User: The target is a DUF2237 domain-containing protein from Halobacteria.

Target sequence: MSEDPGASDRGGRSEPDERAESNERGDRNVYGTELQPCSTDPMTGFLRDGCCRRVESDRGRHEICAVMTEEFLEFSKAQGNDLVSPNPEFDFPGLEPGDRWCLCLGRWLEAEEAGCAPPVVLEATHEAVLRDVEPDLLREYEYEYEYEYEYEPDS

Starting minibinder: QSEQEKLLIEYERLLRDVREARSPYDAQHVFRLVHLAKKMRENGLTRDADRLFDEYWDIVEEKAR

Predicted starting complex, target first:
Amino acid sequence: MSEDPGASDRGGRSEPDERAESNERGDRNVYGTELQPCSTDPMTGFLRDGCCRRVESDRGRHEICAVMTEEFLEFSKAQGNDLVSPNPEFDFPGLEPGDRWCLCLGRWLEAEEAGCAPPVVLEATHEAVLRDVEPDLLREYEYEYEYEYEYEPDS
Amino acid sequence: QSEQEKLLIEYERLLRDVREARSPYDAQHVFRLVHLAKKMRENGLTRDADRLFDEYWDIVEEKAR
């Protein structure tokens, strides 16, 4: 007679809970899908891996992927957040308009309050941002890709 | 005099610069923090690197209040 079903053989196997929990933390974006890279040129991310991850030691929450504008760069520098000056000793090339960067969440919010927040790439923005920022607000800043779908060579 | 000693000196220098800065947060300090922490971990100072992150952000948060 068949079976069945019961494929249980186990040798009871138990893993420490800490390991299991660390494995559960795939990074997701504000859509709840896999977090996409923000930028690898310039290389961004608190861990310098191109992604705006949630990192426990990163209390600046560099979790929001923004597209730099001249206005934001100038404003933020004037507020004491210098994203323009190159610092090659520490692997920072200086940002220009159009570059994507994982911004400190507080600095993005400061710029939003002042009316000059940069657009946000939502698929590259970590879902943790939603704990502090209303989804509707983020959507107002969603970056609109400009498609150059004419004969652009792949270069 | 060792590589670890040099990194710990830079640790203290970074924290001093952050305390003396007028702005609570400056990305330029975070670039130094991330680079320093990476080098500290590569040289066996992983616990100190984690502590650097905590101390840095404690200072930033105190200044932002």

All structures and outcomes here are computed predictions, with no binding measurements behind them.

The binder's loop residue Asp26 lies against the target's Gly80 and hydrogen-bonds to the backbone of Asp82. What does Asp26Asn do?

Advisor: It is predicted to be beneficial and joins the baseline. Asn26 only grazes the target's Gly80, Asn81 and Arg107. Nearby contacts shift, with the backbone of the binder's Pro24 gaining a hydrogen bond to Arg107. Removing a negative charge beside the target's Asp82 may help.

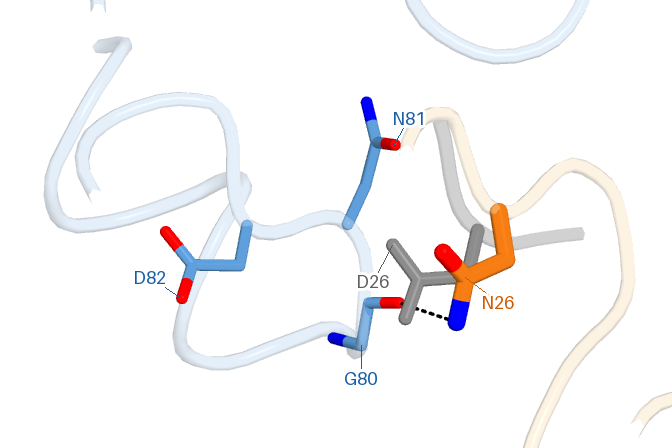
Asp26Asn near the target's Gly80, Asn81 and Asp82, with the old side chain gray, the new one orange and target residues blue. Throughout, dashed lines are the polar contacts of just the one model drawn; only those that persist from model to model count as bonds in the text.

User: In the same loop, Tyr25 packs against the target's Gly60 and Cys104, and its backbone hydrogen-bonds to Arg107. How does Tyr25Met fare?

Advisor: Predicted binding is much weaker, so Tyr25 stays. The variant has no reliable bound arrangement. Flexible methionine probably cannot replace the broad, rigid surface of the ring.

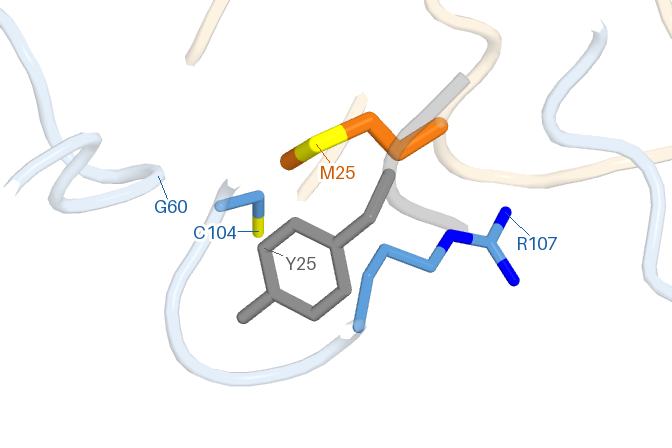
Tyr25Met with the target's Gly60, Cys104 and Arg107.

User: Phe31, in the binder's second helix, touches the target's Arg48, Phe92 and Trp101. What about Phe31Leu?

Advisor: Predicted affinity is higher, and Leu31 is carried forward. It still meets Phe92 and Trp101, while the binder's Gln28 now reaches Phe92 and its Val34 reaches Arg48. A smaller hydrophobic side chain may let the helix settle better against these aromatic rings.

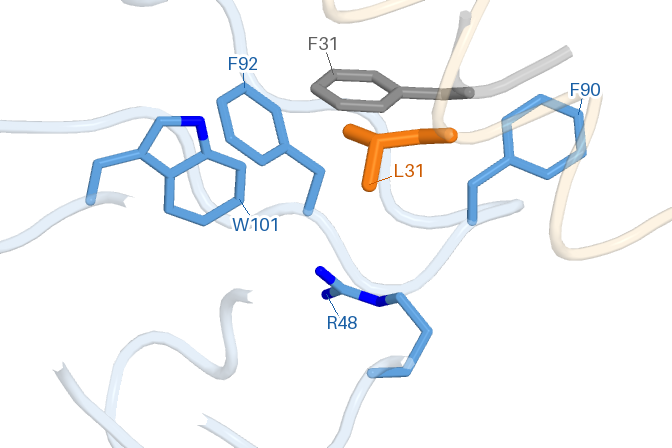
Phe31Leu among the target's Arg48, Phe90, Phe92 and Trp101.

User: In the third helix, Phe53 rests on the target's Phe46 and Ser57. What happens with Phe53Ile?

Advisor: This substitution is predicted to be beneficial and enters the baseline. Ile53 keeps only the Ser57 contact, but the backbone of the binder's Asp54 hydrogen-bonds to the target's Arg59, and the binder's Trp57 reaches the target's His62. Shedding bulk may give this helix a better fit along the target loop.

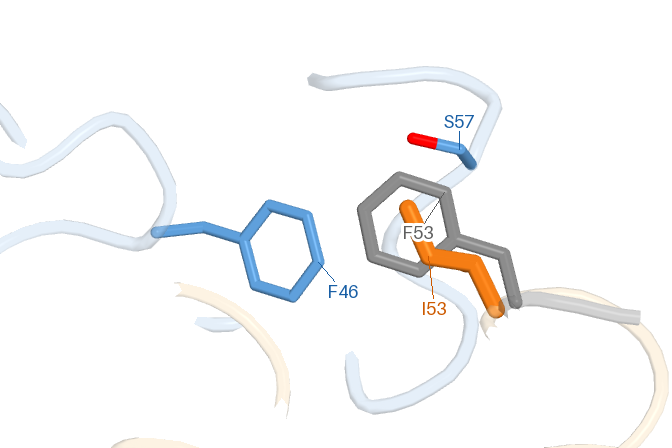
Phe53Ile beside the target's Phe46 and Ser57.

User: His35, in the second helix, leans on the target's Phe90. How does His35Phe compare?

Advisor: Predicted binding is weaker, and His35 remains. Phe35 also leans on Phe90, while the binder's Gln28 trades its contact with the target's Phe92 for one with Asp82. The target's acidic Glu89 and Asp91 flank Phe90, so a polar ring may suit this spot better.

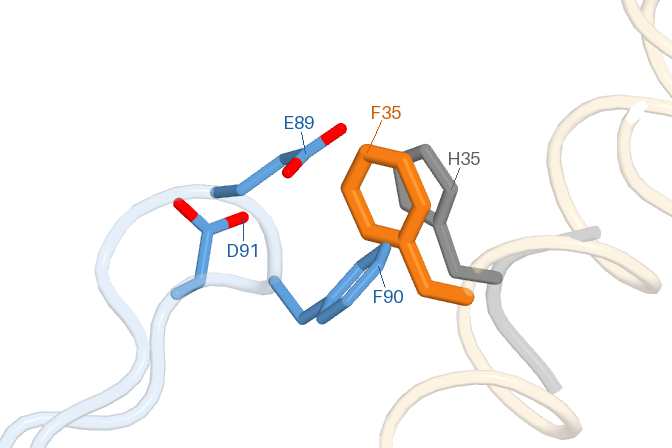
His35Phe with the target's Glu89, Phe90 and Asp91.

User: Leu33, in that same helix, just brushes the target's Phe46. What is the effect of Leu33Phe?

Advisor: It is predicted to be strongly deleterious and is dropped. Phe33 does pack against Phe46, but the binder's Val34, Asp54 and Trp57 lose their respective contacts with the target's Arg48, Arg59 and His62. The larger ring may wedge the neighboring surfaces apart, costing more than it adds.

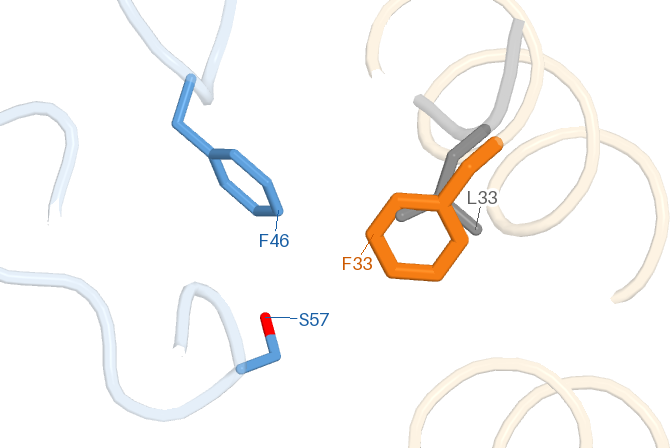
Leu33Phe near the target's Phe46 and Ser57.

User: Gln28, early in the second helix, hydrogen-bonds to the target's Asn87 and the backbone of Asp82 and Ser85, and also touches Phe92. What does Gln28Ile do?

Advisor: The change is predicted to be neutral, so the baseline keeps Gln28. Isoleucine gives up those hydrogen bonds and packs against Asn87 and Phe92. Elsewhere, the binder's Asn26 bonds to the backbone of the target's Gly80 and Leu31 reaches Arg48, though Trp57 leaves His62. The new contacts may roughly offset the lost ones.

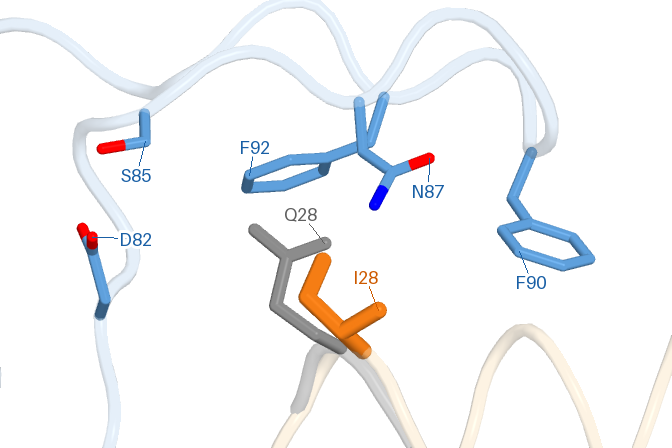
Gln28Ile with the target's Asp82, Ser85, Asn87, Phe90 and Phe92.

User: Val30, in the second helix, sits against the target's Phe46 and His62. And Val30Ala?

Advisor: Predicted affinity is far lower, and valine is retained. Ala30 loses Phe46 and scarcely reaches His62. The binder's Val34 also parts from the target's Arg48, and Trp57 from His62. Valine's branched side chain probably fills a space that alanine leaves empty.

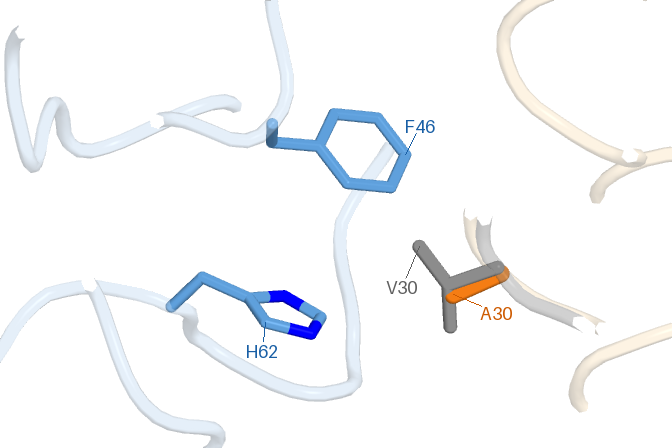
Val30Ala beside the target's Phe46 and His62.

User: In the current baseline, the binder's Leu31 packs against the target's Phe92. How does Leu31Ile turn out?

Advisor: Predicted binding is about the same, and Leu31 stays. Ile31 keeps the Phe92 contact. The binder gains a hydrogen bond from His35 to the target's Asp91 and a salt bridge from Asp54 to Arg59, but loses the packing of Tyr25 on Arg107 and Gln28 on Phe92. Either branching pattern seems to supply enough nonpolar surface.

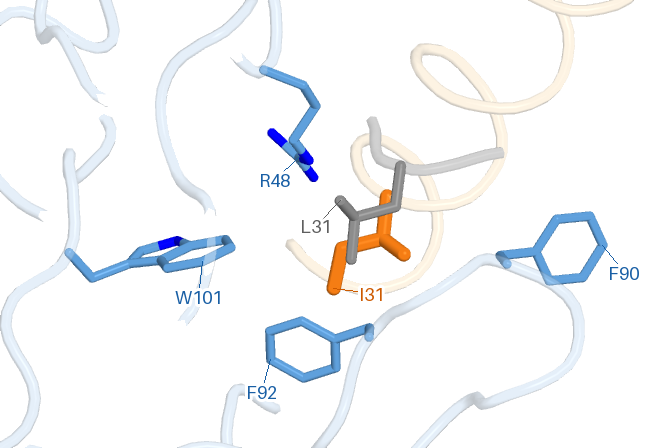
Leu31Ile among the target's Arg48, Phe90, Phe92 and Trp101.

User: The binder's Tyr25 now lies against the target's Cys104 and Arg107, with its backbone bonded to Arg107. What about Tyr25Gln?

Advisor: Predicted binding is much weaker, so tyrosine is kept. Gln25 preserves the backbone hydrogen bond but none of the packing. The binder's neighboring Ser23 and Pro24 also lose hydrogen bonds, to the target's Gln79 and Arg107 respectively. Together with the methionine variant, this suggests that the aromatic ring holds the loop in place.

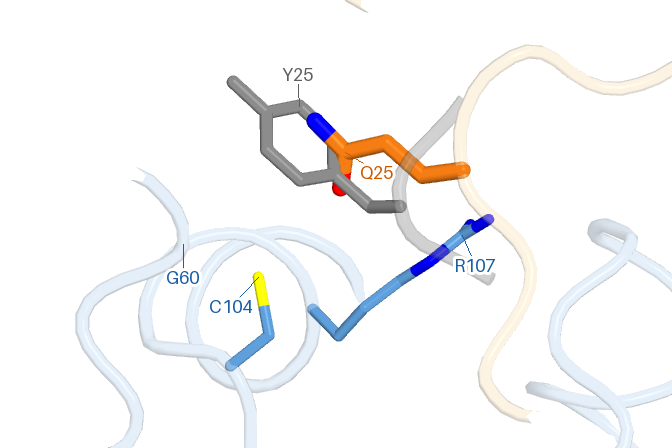
Tyr25Gln with the target's Gly60, Cys104 and Arg107.

User: Arg41, farther along the binder's second helix, has no consistent contact with the target. What happens with Arg41Leu?

Advisor: The substitution is predicted to be strongly deleterious and is not adopted. No dependable binding pose emerges, and the contacts do not explain why. The arginine might matter for the binder's own fold or overall charge.

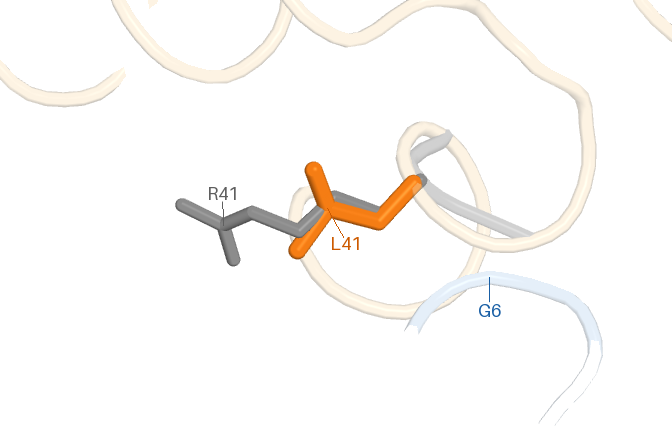
Arg41Leu overlaid on the baseline's pose, with the target's Gly6.

User: Returning to the binder's Leu31, which rests on the target's Phe92, what does Leu31Glu do?

Advisor: Predicted affinity falls sharply, and leucine remains. The variant lacks a well-defined position on the target. Phenylalanine, leucine and isoleucine are all accommodated here, so the likely problem is burying a charge against an aromatic patch.

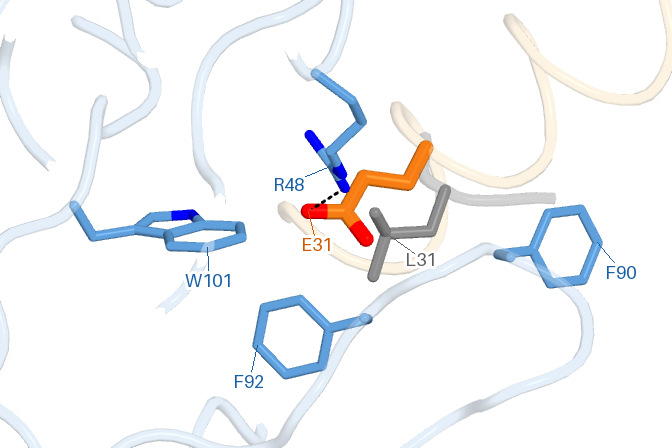
Leu31Glu among the target's Arg48, Phe90, Phe92 and Trp101.

User: Val34, a helical turn away, touches the target's Phe46 and Arg48. How does Val34Tyr fare?

Advisor: It is predicted to be highly deleterious, so the baseline keeps Val34. The complex cannot be modelled with confidence. Tyrosine is probably too large for the space that valine occupies.

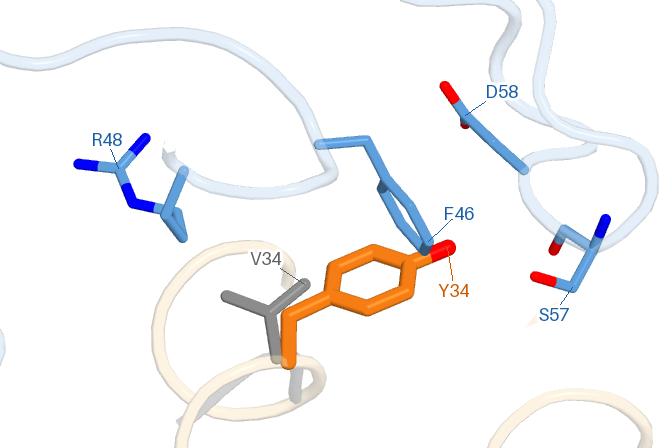
Val34Tyr overlaid on the baseline's pose, with the target's Phe46, Arg48, Ser57 and Asp58.

User: Arg32, also in the second helix, lies against the target's Phe90. What is the effect of Arg32Gln?

Advisor: Predicted affinity is essentially unchanged, and Arg32 stays. Gln32 also lies against Phe90, which suggests that this contact does not need a positive charge.

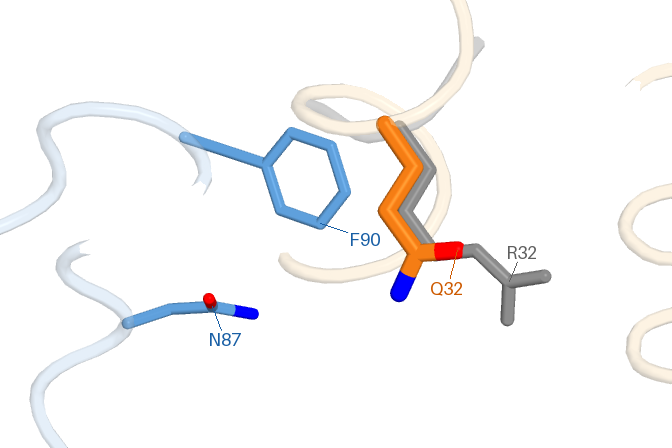
Arg32Gln near the target's Asn87 and Phe90.

User: Asp54, in the third helix, hydrogen-bonds through its backbone to the target's Arg59. What about Asp54Gln?

Advisor: It is predicted to be neutral and is not carried forward. Gln54 makes only glancing contact with Arg59. The binder's Asp58 and Glu61 still form salt bridges with that arginine, which may make Asp54 dispensable.

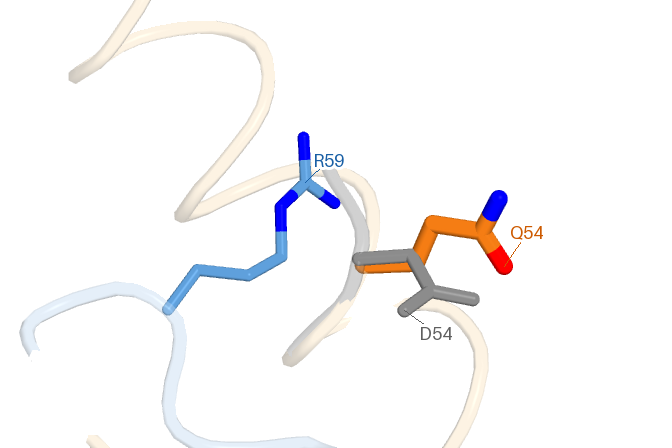
Asp54Gln beside the target's Arg59.

User: With the binder's Arg32 still against the target's Phe90, how does Arg32His compare?

Advisor: Predicted binding is again about the same, leaving the baseline as it is. His32 keeps the Phe90 contact, and the binder's Glu10 comes near the like-charged Glu89 of the target at no evident net cost. The position appears to accept varied polar side chains.

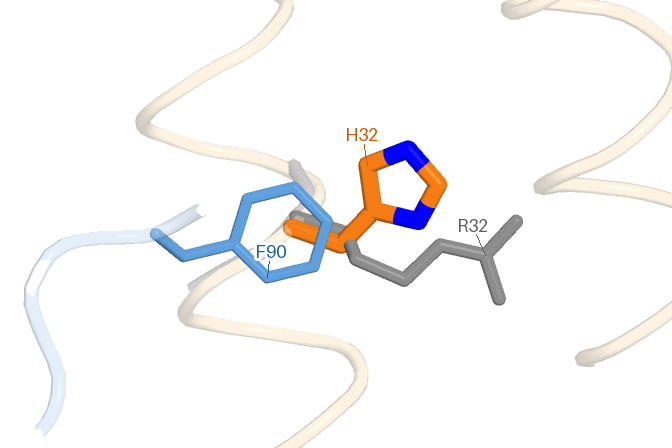
Arg32His beside the target's Phe90.

User: Which design is best overall, and what does this target want from a binder?

Advisor: The best design combines Asp26Asn, Phe31Leu and Phe53Ile. Its predicted binding is much stronger than that of the starting design, and its interface is modelled with confidence.

Final sequence: QSEQEKLLIEYERLLRDVREARSPYNAQHVLRLVHLAKKMRENGLTRDADRLIDEYWDIVEEKAR

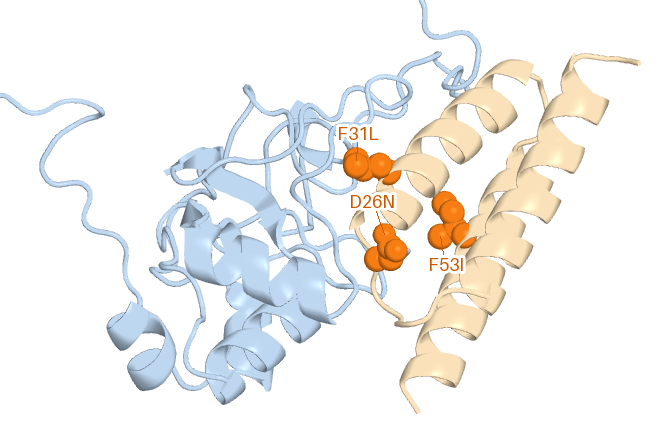
The whole final complex, with the target pale blue, the binder pale orange and the side chains that differ from the start as orange spheres.

In the binder's loop, the predictions favor aromatic Tyr25 against the target's Cys104 and Arg107, followed by uncharged asparagine rather than aspartate at 26.

Along the second helix, they favor nonpolar side chains of moderate size: Val30 against the target's Phe46 and His62, leucine or isoleucine at 31 against Phe92, and Val34 against Phe46 and Arg48. Beside the target's Phe90, histidine is preferred to phenylalanine at 35. Positions 28 and 32 have more freedom, with glutamine or isoleucine at the former and arginine, glutamine or histidine at the latter.

In the third helix, isoleucine is favored over phenylalanine at 53, and 54 tolerates glutamine. The binder's Trp57 lies along the target's loop from Ser57 to His62, and its Asp58 and Glu61 pair with the target's Arg59, though no variant tests these three binder residues.

The predictions argue against removing the ring at 25, shrinking Val30, putting a negative charge at 31, or placing bulky aromatics at 33 or 34. They also disfavor replacing Arg41 with leucine, even though that residue has no consistent contact with the target.